# Nanobody mutants against a Chryseobacterium glyoxalase

A glutamate sat where a threonine-rich loop ran into a helix on the target, a glyoxalase from the Chryseobacterium group. The surrounding site mixed acidic, polar and hydrophobic side chains.

Target sequence: MITKLDLRESLNIVNSETTTETEIFQNQTLRPILKLQNDLYLSMFINYALKQKADFSSLSVSKKQMFIEQSIQKDAVLKNTFIGIVIGMFTLEELELYQSDSKVFNKRIITMLIERLKSQVK

Starting nanobody: EVQLVESGGGLVKPGGSLRLSCAASGFTVSDFRMAWFRQAPGKEREFVSKIHLSGSTEYADSVKGRFTISRDNAKNSLYLQMNSLRAEDTAVYYCARLKVMKSYGSPIWGQGTLVTVSS

The predicted pose of the binder on its target:
Amino acid sequence: MITKLDLRESLNIVNSETTTETEIFQNQTLRPILKLQNDLYLSMFINYALKQKADFSSLSVSKKQMFIEQSIQKDAVLKNTFIGIVIGMFTLEELELYQSDSKVFNKRIITMLIERLKSQVK
Amino acid sequence: EVQLVESGGGLVKPGGSLRLSCAASGFTVSDFRMAWFRQAPGKEREFVSKIHLSGSTEYADSVKGRFTISRDNAKNSLYLQMNSLRAEDTAVYYCARLKVMKSYGSPIWGQGTLVTVSS
């Protein structure tokens, strides 16, 4: 049986005694999911951006980055859609952890997604 | 080295109070979910209370309203205030740093501190 974990690359990120629970979840769960589905997030955001701002593709890099951050932080439908896609890739064990402190983990998910999208615009 | 050291156990009469402490070293208590468990003679270790990253708390039904978990980040310590103690609260109490996930890491346990509730 193929599992969600079988779809992901193990990133072999070294965790130390000072690595926090949020950082462990980030390294063991969130980074592999965001890497696996990178093209999906990018394609979805570009489609959103073109519908919201017809000249998006002609913006400078810094203006594209600003639009990414403002859109994801301020558009609740967009934000919750992306969070839902990430959650959809969790194992049940990962979901249990997420649900114990969902506000903490949602903030981390959004921060990581924004930075990932910003790093890919030209 | 990650370590948890419990203290504050002892003999107390029914209806009395006791405060358990758990000093942590090698990590910061607010960075992990922390918990108290207990084990009575001849029984399995059972959940008592836990505190989440956010500071929200959970309690076993048998201790709700009587026990309070807290942490002090300046002292890097976890506490369990036990009020209205009963004979059935007699157990070895363990401080724990909960594992992040079943597939990652292991829980960290202290050595335990004995609480005896007896006339």
């Amino acid at each position: 049986m193929i599992t969600k974990l079988d779809l992901r690359e193990s990133l072999n990120i070294v965790n130390s005694e000072t690595t926090t629970e949020t950082e462990i979840f980030q390294n063991q769960t969130l980074r592999p999911i965001l890497k696996l589905q990178n093209d999906l997030y990018l394609s979805m955001f570009i489609n959103y951006a073109l519908k919201q701002k017809a000249d998006f593709s002609s913006l400078s890099v810094s203006k594209k980055q600003m639009f990414i951050e403002q859109s994801i932080q301020k558009d609740a439908v967009l934000k919750n859609t992306f969070i839902g896609i990430v959650i959809g890739m969790f194992t049940l064990e990962e979901l249990e952890l997420y649900q114990s402190d969902s506000k903490v983990f949602n903030k981390r998910i959004i921060t990581m997604l924004i930075e990932r999208l910003k790093s890919q615009v030209k | 080295e990650v370590q948890l050291v419990e203290s504050g156990g002892g003999l107390v009469k029914p209806g009395g109070s006791l405060r358990l402490s758990c000093a942590a070293s090698g990590f910061t208590v607010s960075d992990f979910r922390m918990a108290w468990f207990r084990q009575a003679p001849g029984k399995e270790r059972e959940f008592v209370s836990k505190i989440h990253l956010s500071g929200s708390t959970e309690y076993a039904d048998s201790v709700k309203g009587r026990f309070t978990i807290s942490r002090d980040n300046a002292k890097n310590s976890l506490y369990l205030q036990m009020n209205s103690l009963r004979a059935e609260d007699t157990a070895v109490y363990y401080c724990a740093r909960l594992k992040v996930m079943k597939s990652y890491g292991s829980p960290i346990w202290g050595q335990g501190t004995l609480v005896t509730v007896s006339s």

All structures and effects on binding described here came from prediction, and none was measured in a laboratory. Residues were numbered sequentially along each chain rather than by an antibody scheme. The starting design had no reliably placed binding pose.

## 1. p.Ser54Lys

The binder mutation p.Ser54Lys, in CDR2, was computed to be unfavorable relative to the start. A small hydroxyl side chain became long and positively charged, but neither design settled on the target, so no contact could explain the result.

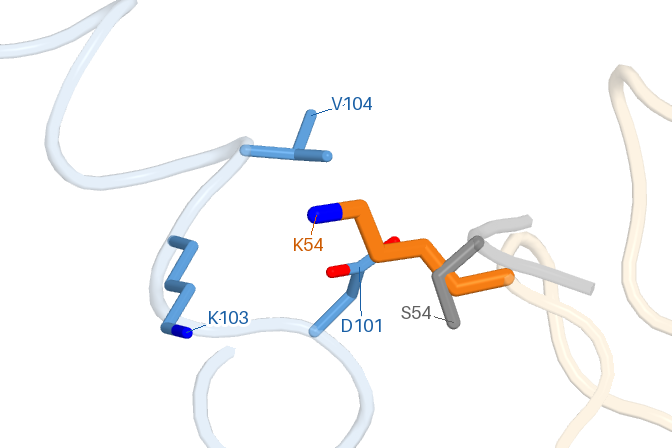
Binder p.Ser54Lys, with the old side chain in gray, the new one in orange, and target Asp101, Lys103 and Val104 in blue. Each close-up shows one of several predicted models, with close polar atoms joined by dashes; some don't hold up in repeat predictions, and the text doesn't count them.

## 2. p.Val100Ala

With p.Val100Ala in CDR3, predicted binding was weaker than for the start. Trimming valine to a methyl group may have removed useful hydrophobic surface, although the pose remained uncertain.

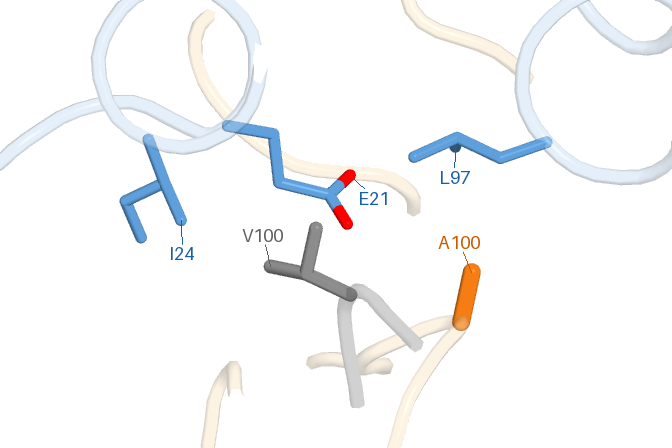
Binder p.Val100Ala with target Glu21, Ile24 and Leu97.

## 3. p.Val100Leu

The p.Val100Leu mutant came out behind the start in the prediction, again without a dependable pose. Since both smaller and larger aliphatic residues lost, valine's size or branching may have mattered.

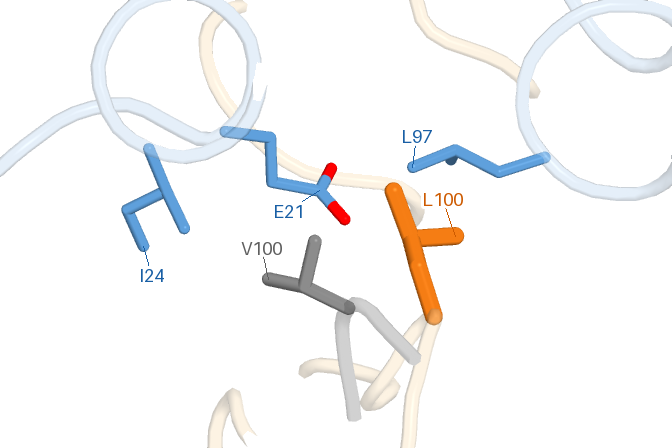
Binder p.Val100Leu with target Glu21, Ile24 and Leu97.

## 4. p.Phe32Tyr/p.Leu53Met

The pair p.Phe32Tyr/p.Leu53Met was predicted to destabilize the complex. It added a hydroxyl to a CDR1 ring and replaced a branched CDR2 side chain with a flexible thioether. No trustworthy contacts emerged, and neither mutation could be blamed individually.

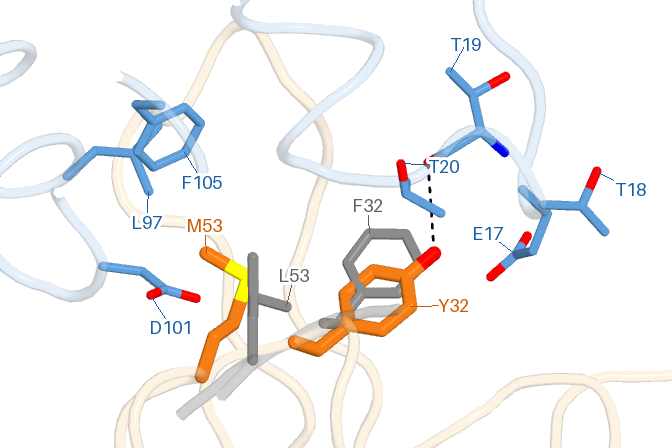
Binder p.Phe32Tyr/p.Leu53Met with target Glu17 to Thr20, Leu97, Asp101 and Phe105.

## 5. p.Arg33Asn

In CDR1, p.Arg33Asn weakened predicted binding relative to the start. Losing a long, positive side chain could be costly against an acidic surface, but no reliable pose supported that inference.

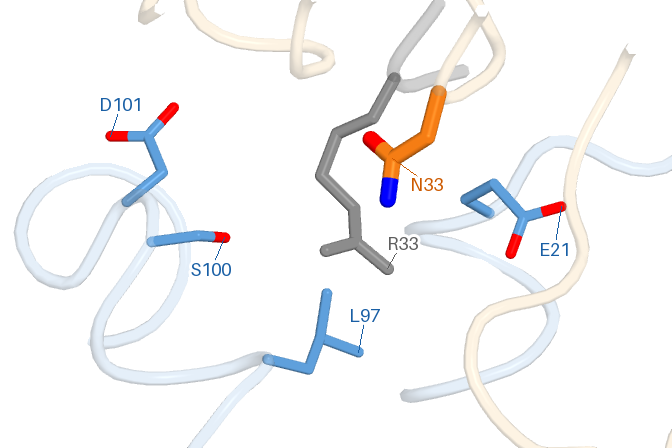
Binder p.Arg33Asn with target Glu21, Leu97, Ser100 and Asp101.

## 6. p.Arg33His

At the same position, p.Arg33His was computed to be unfavorable. Its contacts were unresolved. Histidine is shorter than arginine and mostly neutral, so both replacements suggested a need for reach, charge or both.

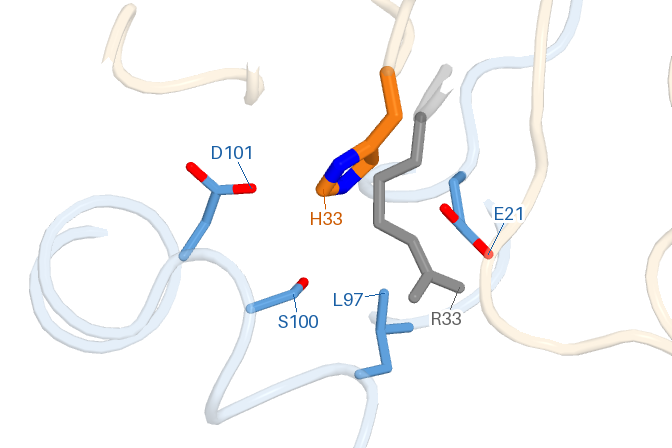
Binder p.Arg33His with target Glu21, Leu97, Ser100 and Asp101.

## 7. p.Met101Gln

The CDR3 mutant p.Met101Gln fell behind the start in the prediction. Glutamine roughly preserved length while adding polarity, which hinted at a preference for hydrophobic character, though the binder's placement stayed undefined.

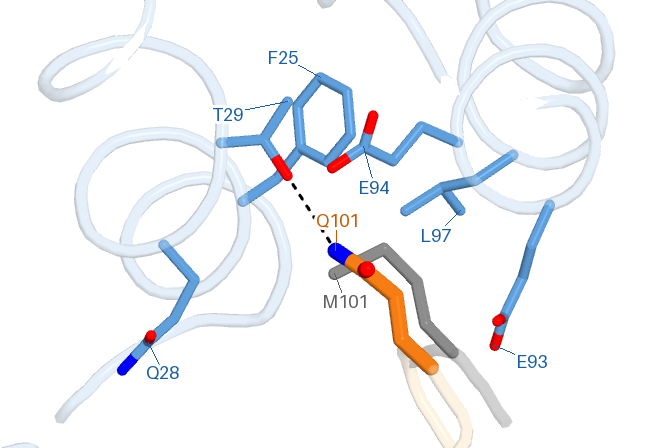
Binder p.Met101Gln with target Phe25, Gln28, Thr29, Glu93, Glu94 and Leu97.

## 8. p.Ser103Trp

Introducing p.Ser103Trp into CDR3 was predicted to destabilize the complex. The bulky indole may have been hard to accommodate, but without a settled pose no clash could be identified.

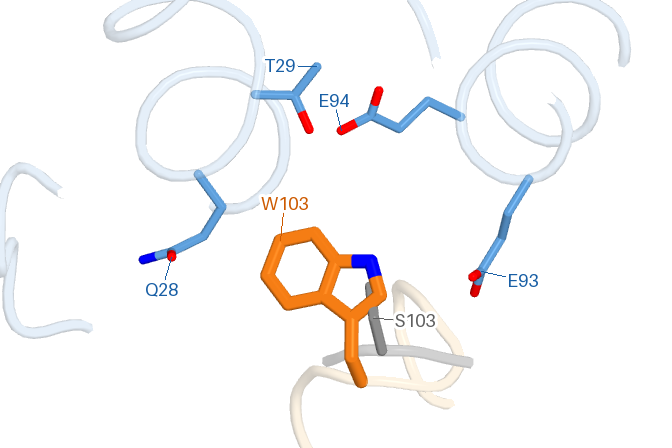
Binder p.Ser103Trp with target Gln28, Thr29, Glu93 and Glu94.

## 9. p.Lys102Ile/p.Ser103Asp

The double mutation p.Lys102Ile/p.Ser103Asp left predicted binding about unchanged. CDR3 lost a positive charge and gained a negative one, and the pose remained unresolved. The mutations might have been individually neutral or offset each other. The start remained the best design so far.

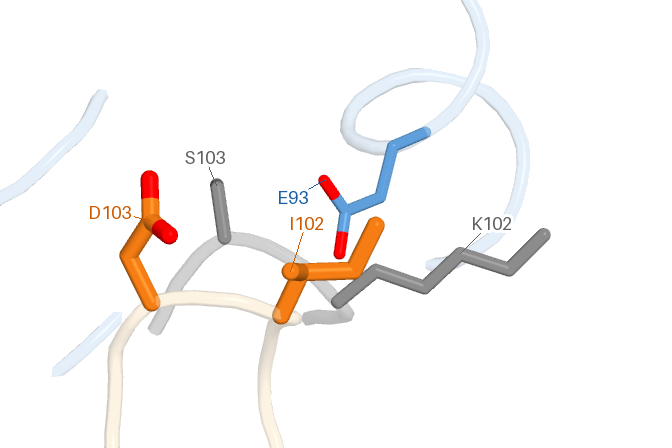
Binder p.Lys102Ile/p.Ser103Asp with target Glu93.

## 10. p.Tyr104Asn

The CDR3 mutation p.Tyr104Asn was predicted to stabilize the complex and was carried forward. With tyrosine, the binder had lacked a defined placement. It now had one, in which binder Asn104 hydrogen-bonded to Gln28 on a target helix. A compact amide, able to donate and accept hydrogen bonds, plausibly suited this polar partner better than a large aromatic ring.

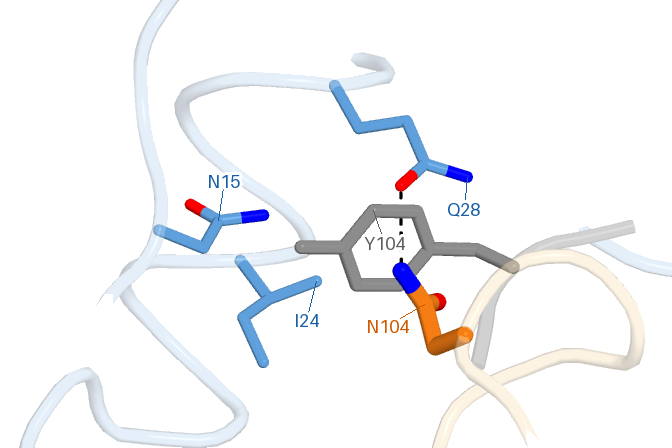
Binder p.Tyr104Asn with target Asn15, Ile24 and Gln28.

## 11. p.Asp31Lys

Adding p.Asp31Lys in CDR1 made predicted binding much weaker than for the best design so far. Binder Asp31 had rested against target Thr20 and shared a backbone-to-backbone hydrogen bond with target Glu21. With lysine, the pose became unreliable. Lysine has the same backbone groups, so its length or reversed charge presumably disturbed the loop's fit.

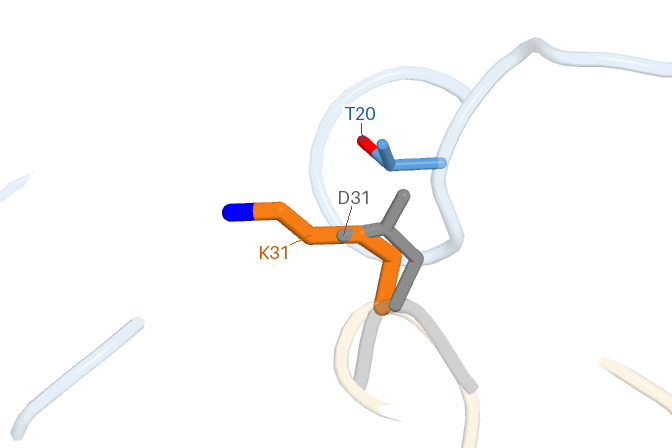
Binder p.Asp31Lys with target Thr20.

## 12. p.Ser54Asn

In CDR2, p.Ser54Asn was computed to be unfavorable. Binder Ser54 had hydrogen-bonded to target Asp101 through both backbone and side chain, whereas the mutant could not be placed with confidence. Together with the earlier lysine result, this suggested that a small hydroxyl fitted beside the carboxylate better than larger polar groups.

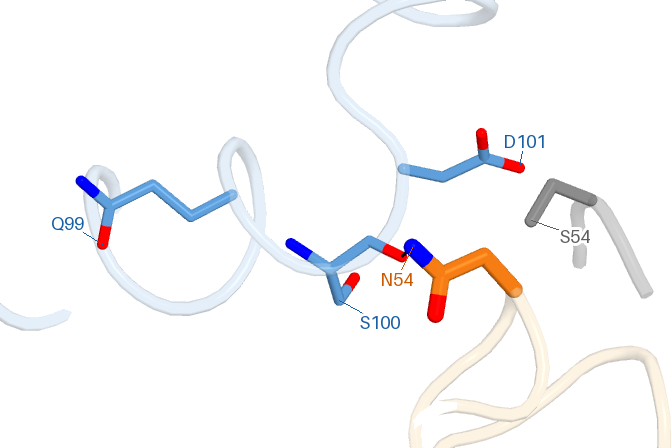
Binder p.Ser54Asn with target Gln99, Ser100 and Asp101.

## 13. p.Leu53Pro/p.Met101Trp

The mutant p.Leu53Pro/p.Met101Trp came out behind in the prediction. Binder Leu53 had packed against target Glu21 and Asp101, with a backbone hydrogen bond to the latter. Proline, which lacks a backbone NH, only grazed target Asp101 and Val104. Binder Met101 had lain against target Gln28, Glu93 and Leu97. Tryptophan instead met target Glu21, Ile24, Phe25, Glu94 and Leu97, and its backbone bonded to Glu21.

The pose shifted. Binder Phe32 gained contact with target Thr18 and Thr19, and binder Arg97 hydrogen-bonded to the backbone of target Glu17. However, target Glu21 lost its packing with binder Phe32 and its hydrogen bonds to the backbones of binder Asp31 and Arg33. Those losses may have outweighed the gains, though neither mutation was tested alone.

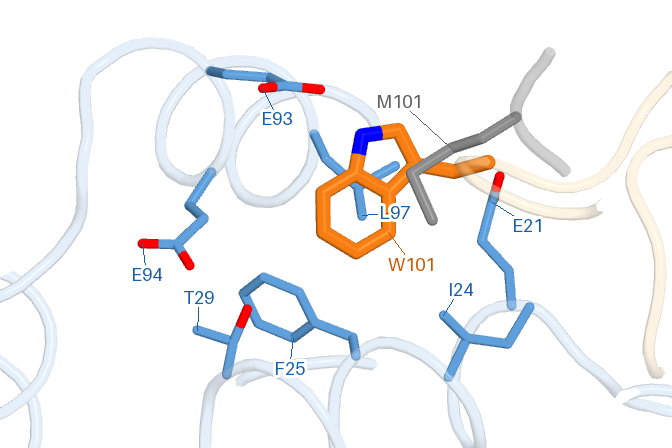
Binder p.Met101Trp, with the old binder laid onto the new pose, and target Glu21, Ile24, Phe25, Thr29, Glu93, Glu94 and Leu97.

## 14. p.Arg97Trp

At the base of CDR3, p.Arg97Trp was predicted to destabilize the complex severely. Binder Arg97 had only brushed target Glu17, yet the mutant lost its defined pose. So slight a contact did not explain the drop, which may have reflected altered charge or loop shape.

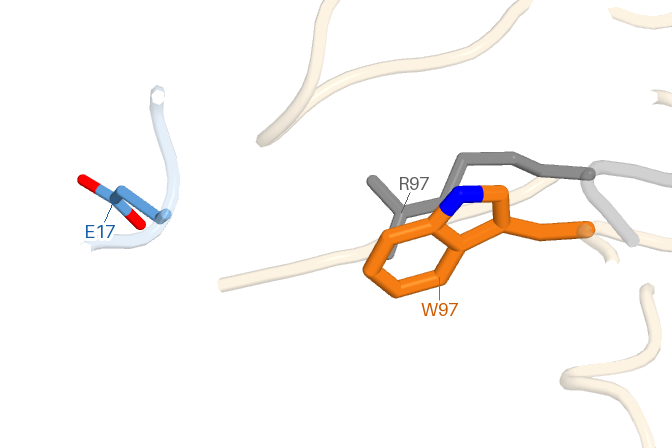
Binder p.Arg97Trp with target Glu17.

## 15. p.Ser106Gly

With p.Ser106Gly in CDR3, predicted binding was much stronger, and the mutation joined p.Tyr104Asn in the best design so far. Neither serine nor glycine touched the target consistently, although binder Arg33 gained packing against target Glu21. The benefit therefore seemed indirect: glycine permits backbone angles that other residues disfavor, and may have let the loops seat better.

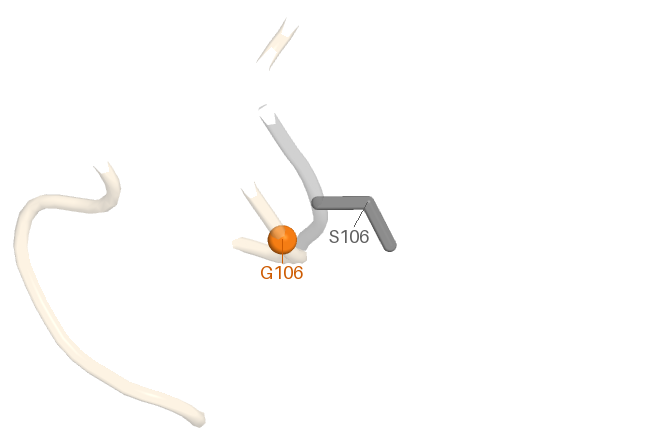
Binder p.Ser106Gly, with no target residue near enough to be drawn.

## 16. p.Arg33Gln

The CDR1 mutation p.Arg33Gln was computed to be strongly unfavorable. Binder Arg33 had held target Glu21 through a salt bridge, packing and a backbone hydrogen bond. With glutamine, no dependable pose remained. Asparagine, histidine and glutamine all lack arginine's reach and sustained positive charge, which made the salt bridge a likely reason for the preference.

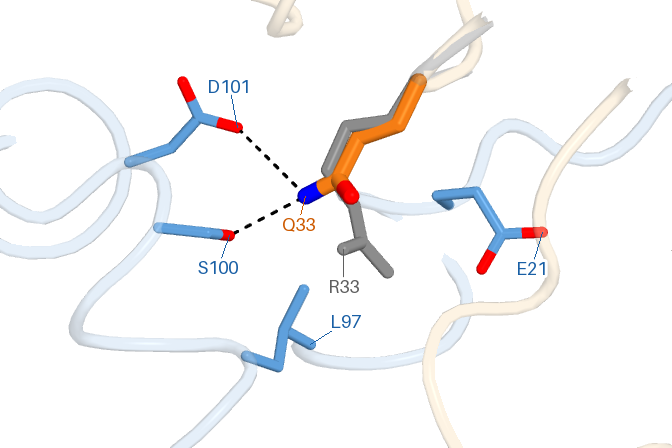
Binder p.Arg33Gln with target Glu21, Leu97, Ser100 and Asp101.

## 17. p.Phe27Tyr/p.Glu58Tyr

The pair p.Phe27Tyr/p.Glu58Tyr came out ahead in the prediction and was kept. In CDR1, Phe27 had marginally touched target Glu17, while Tyr27 made no persistent contact. Position 58 in CDR2 made none before or after. Elsewhere, binder Phe32 gained packing against target Ile24. A subtle loop adjustment or less negative charge may have helped, but direct contacts did not explain the gain, and neither mutation could take sole credit.

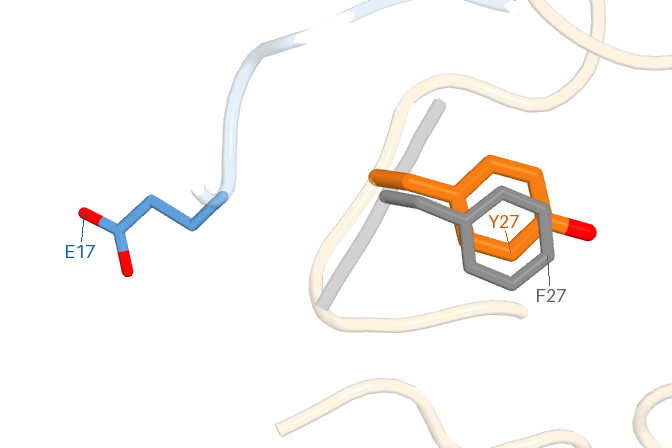
Binder p.Phe27Tyr with target Glu17.

## Overall best design and target preferences

The overall best design carried p.Phe27Tyr/p.Glu58Tyr/p.Tyr104Asn/p.Ser106Gly. Its interface was confidently modelled, and its predicted binding was far stronger than that of the start.

Final sequence: EVQLVESGGGLVKPGGSLRLSCAASGYTVSDFRMAWFRQAPGKEREFVSKIHLSGSTYYADSVKGRFTISRDNAKNSLYLQMNSLRAEDTAVYYCARLKVMKSNGGPIWGQGTLVTVSS

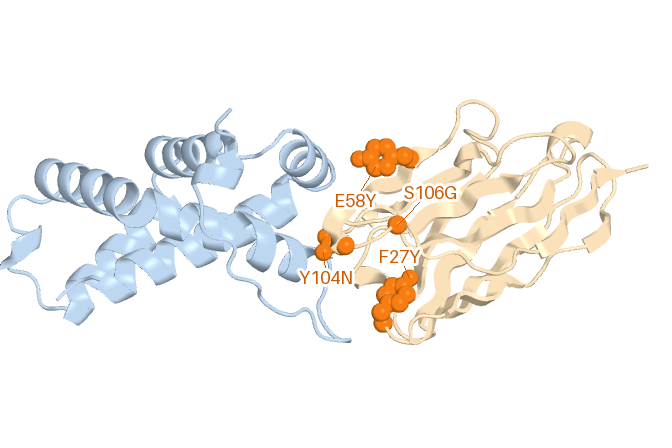
The whole final complex, with the target in pale blue, the binder in pale orange and side chains differing from the start as orange spheres.

The predictions favored a binder organized around target Glu21. In CDR1, that meant a long, positive Arg33 for the salt bridge, Asp31 for backbone pairing, and an aromatic Phe32 against target Thr20, Glu21 and Ile24. In CDR2, His52 hydrogen-bonded to the backbone of target Ser100, while an aliphatic Leu53 and a small, hydroxyl-bearing Ser54 engaged target Asp101.

In CDR3, the favored design set moderately sized hydrophobic residues against the helices: Val100 on target Glu21 and Ile24, and Met101 on target Gln28, Glu93 and Leu97. The backbone of binder Lys102 bonded to target Glu93, and the small, polar Ser103 and Asn104 bonded to target Gln28. Outside the direct contacts, the predictions favored binder Gly106 and, as a pair, Tyr27 and Tyr58.

The binder changes most strongly disfavored were lysine at 31, glutamine at 33 and tryptophan at 97. The predictions also argued against the other replacements tried for Arg33, enlarging Ser54, resizing Val100, making position 101 polar, and placing bulky aromatic rings at 103 or 104.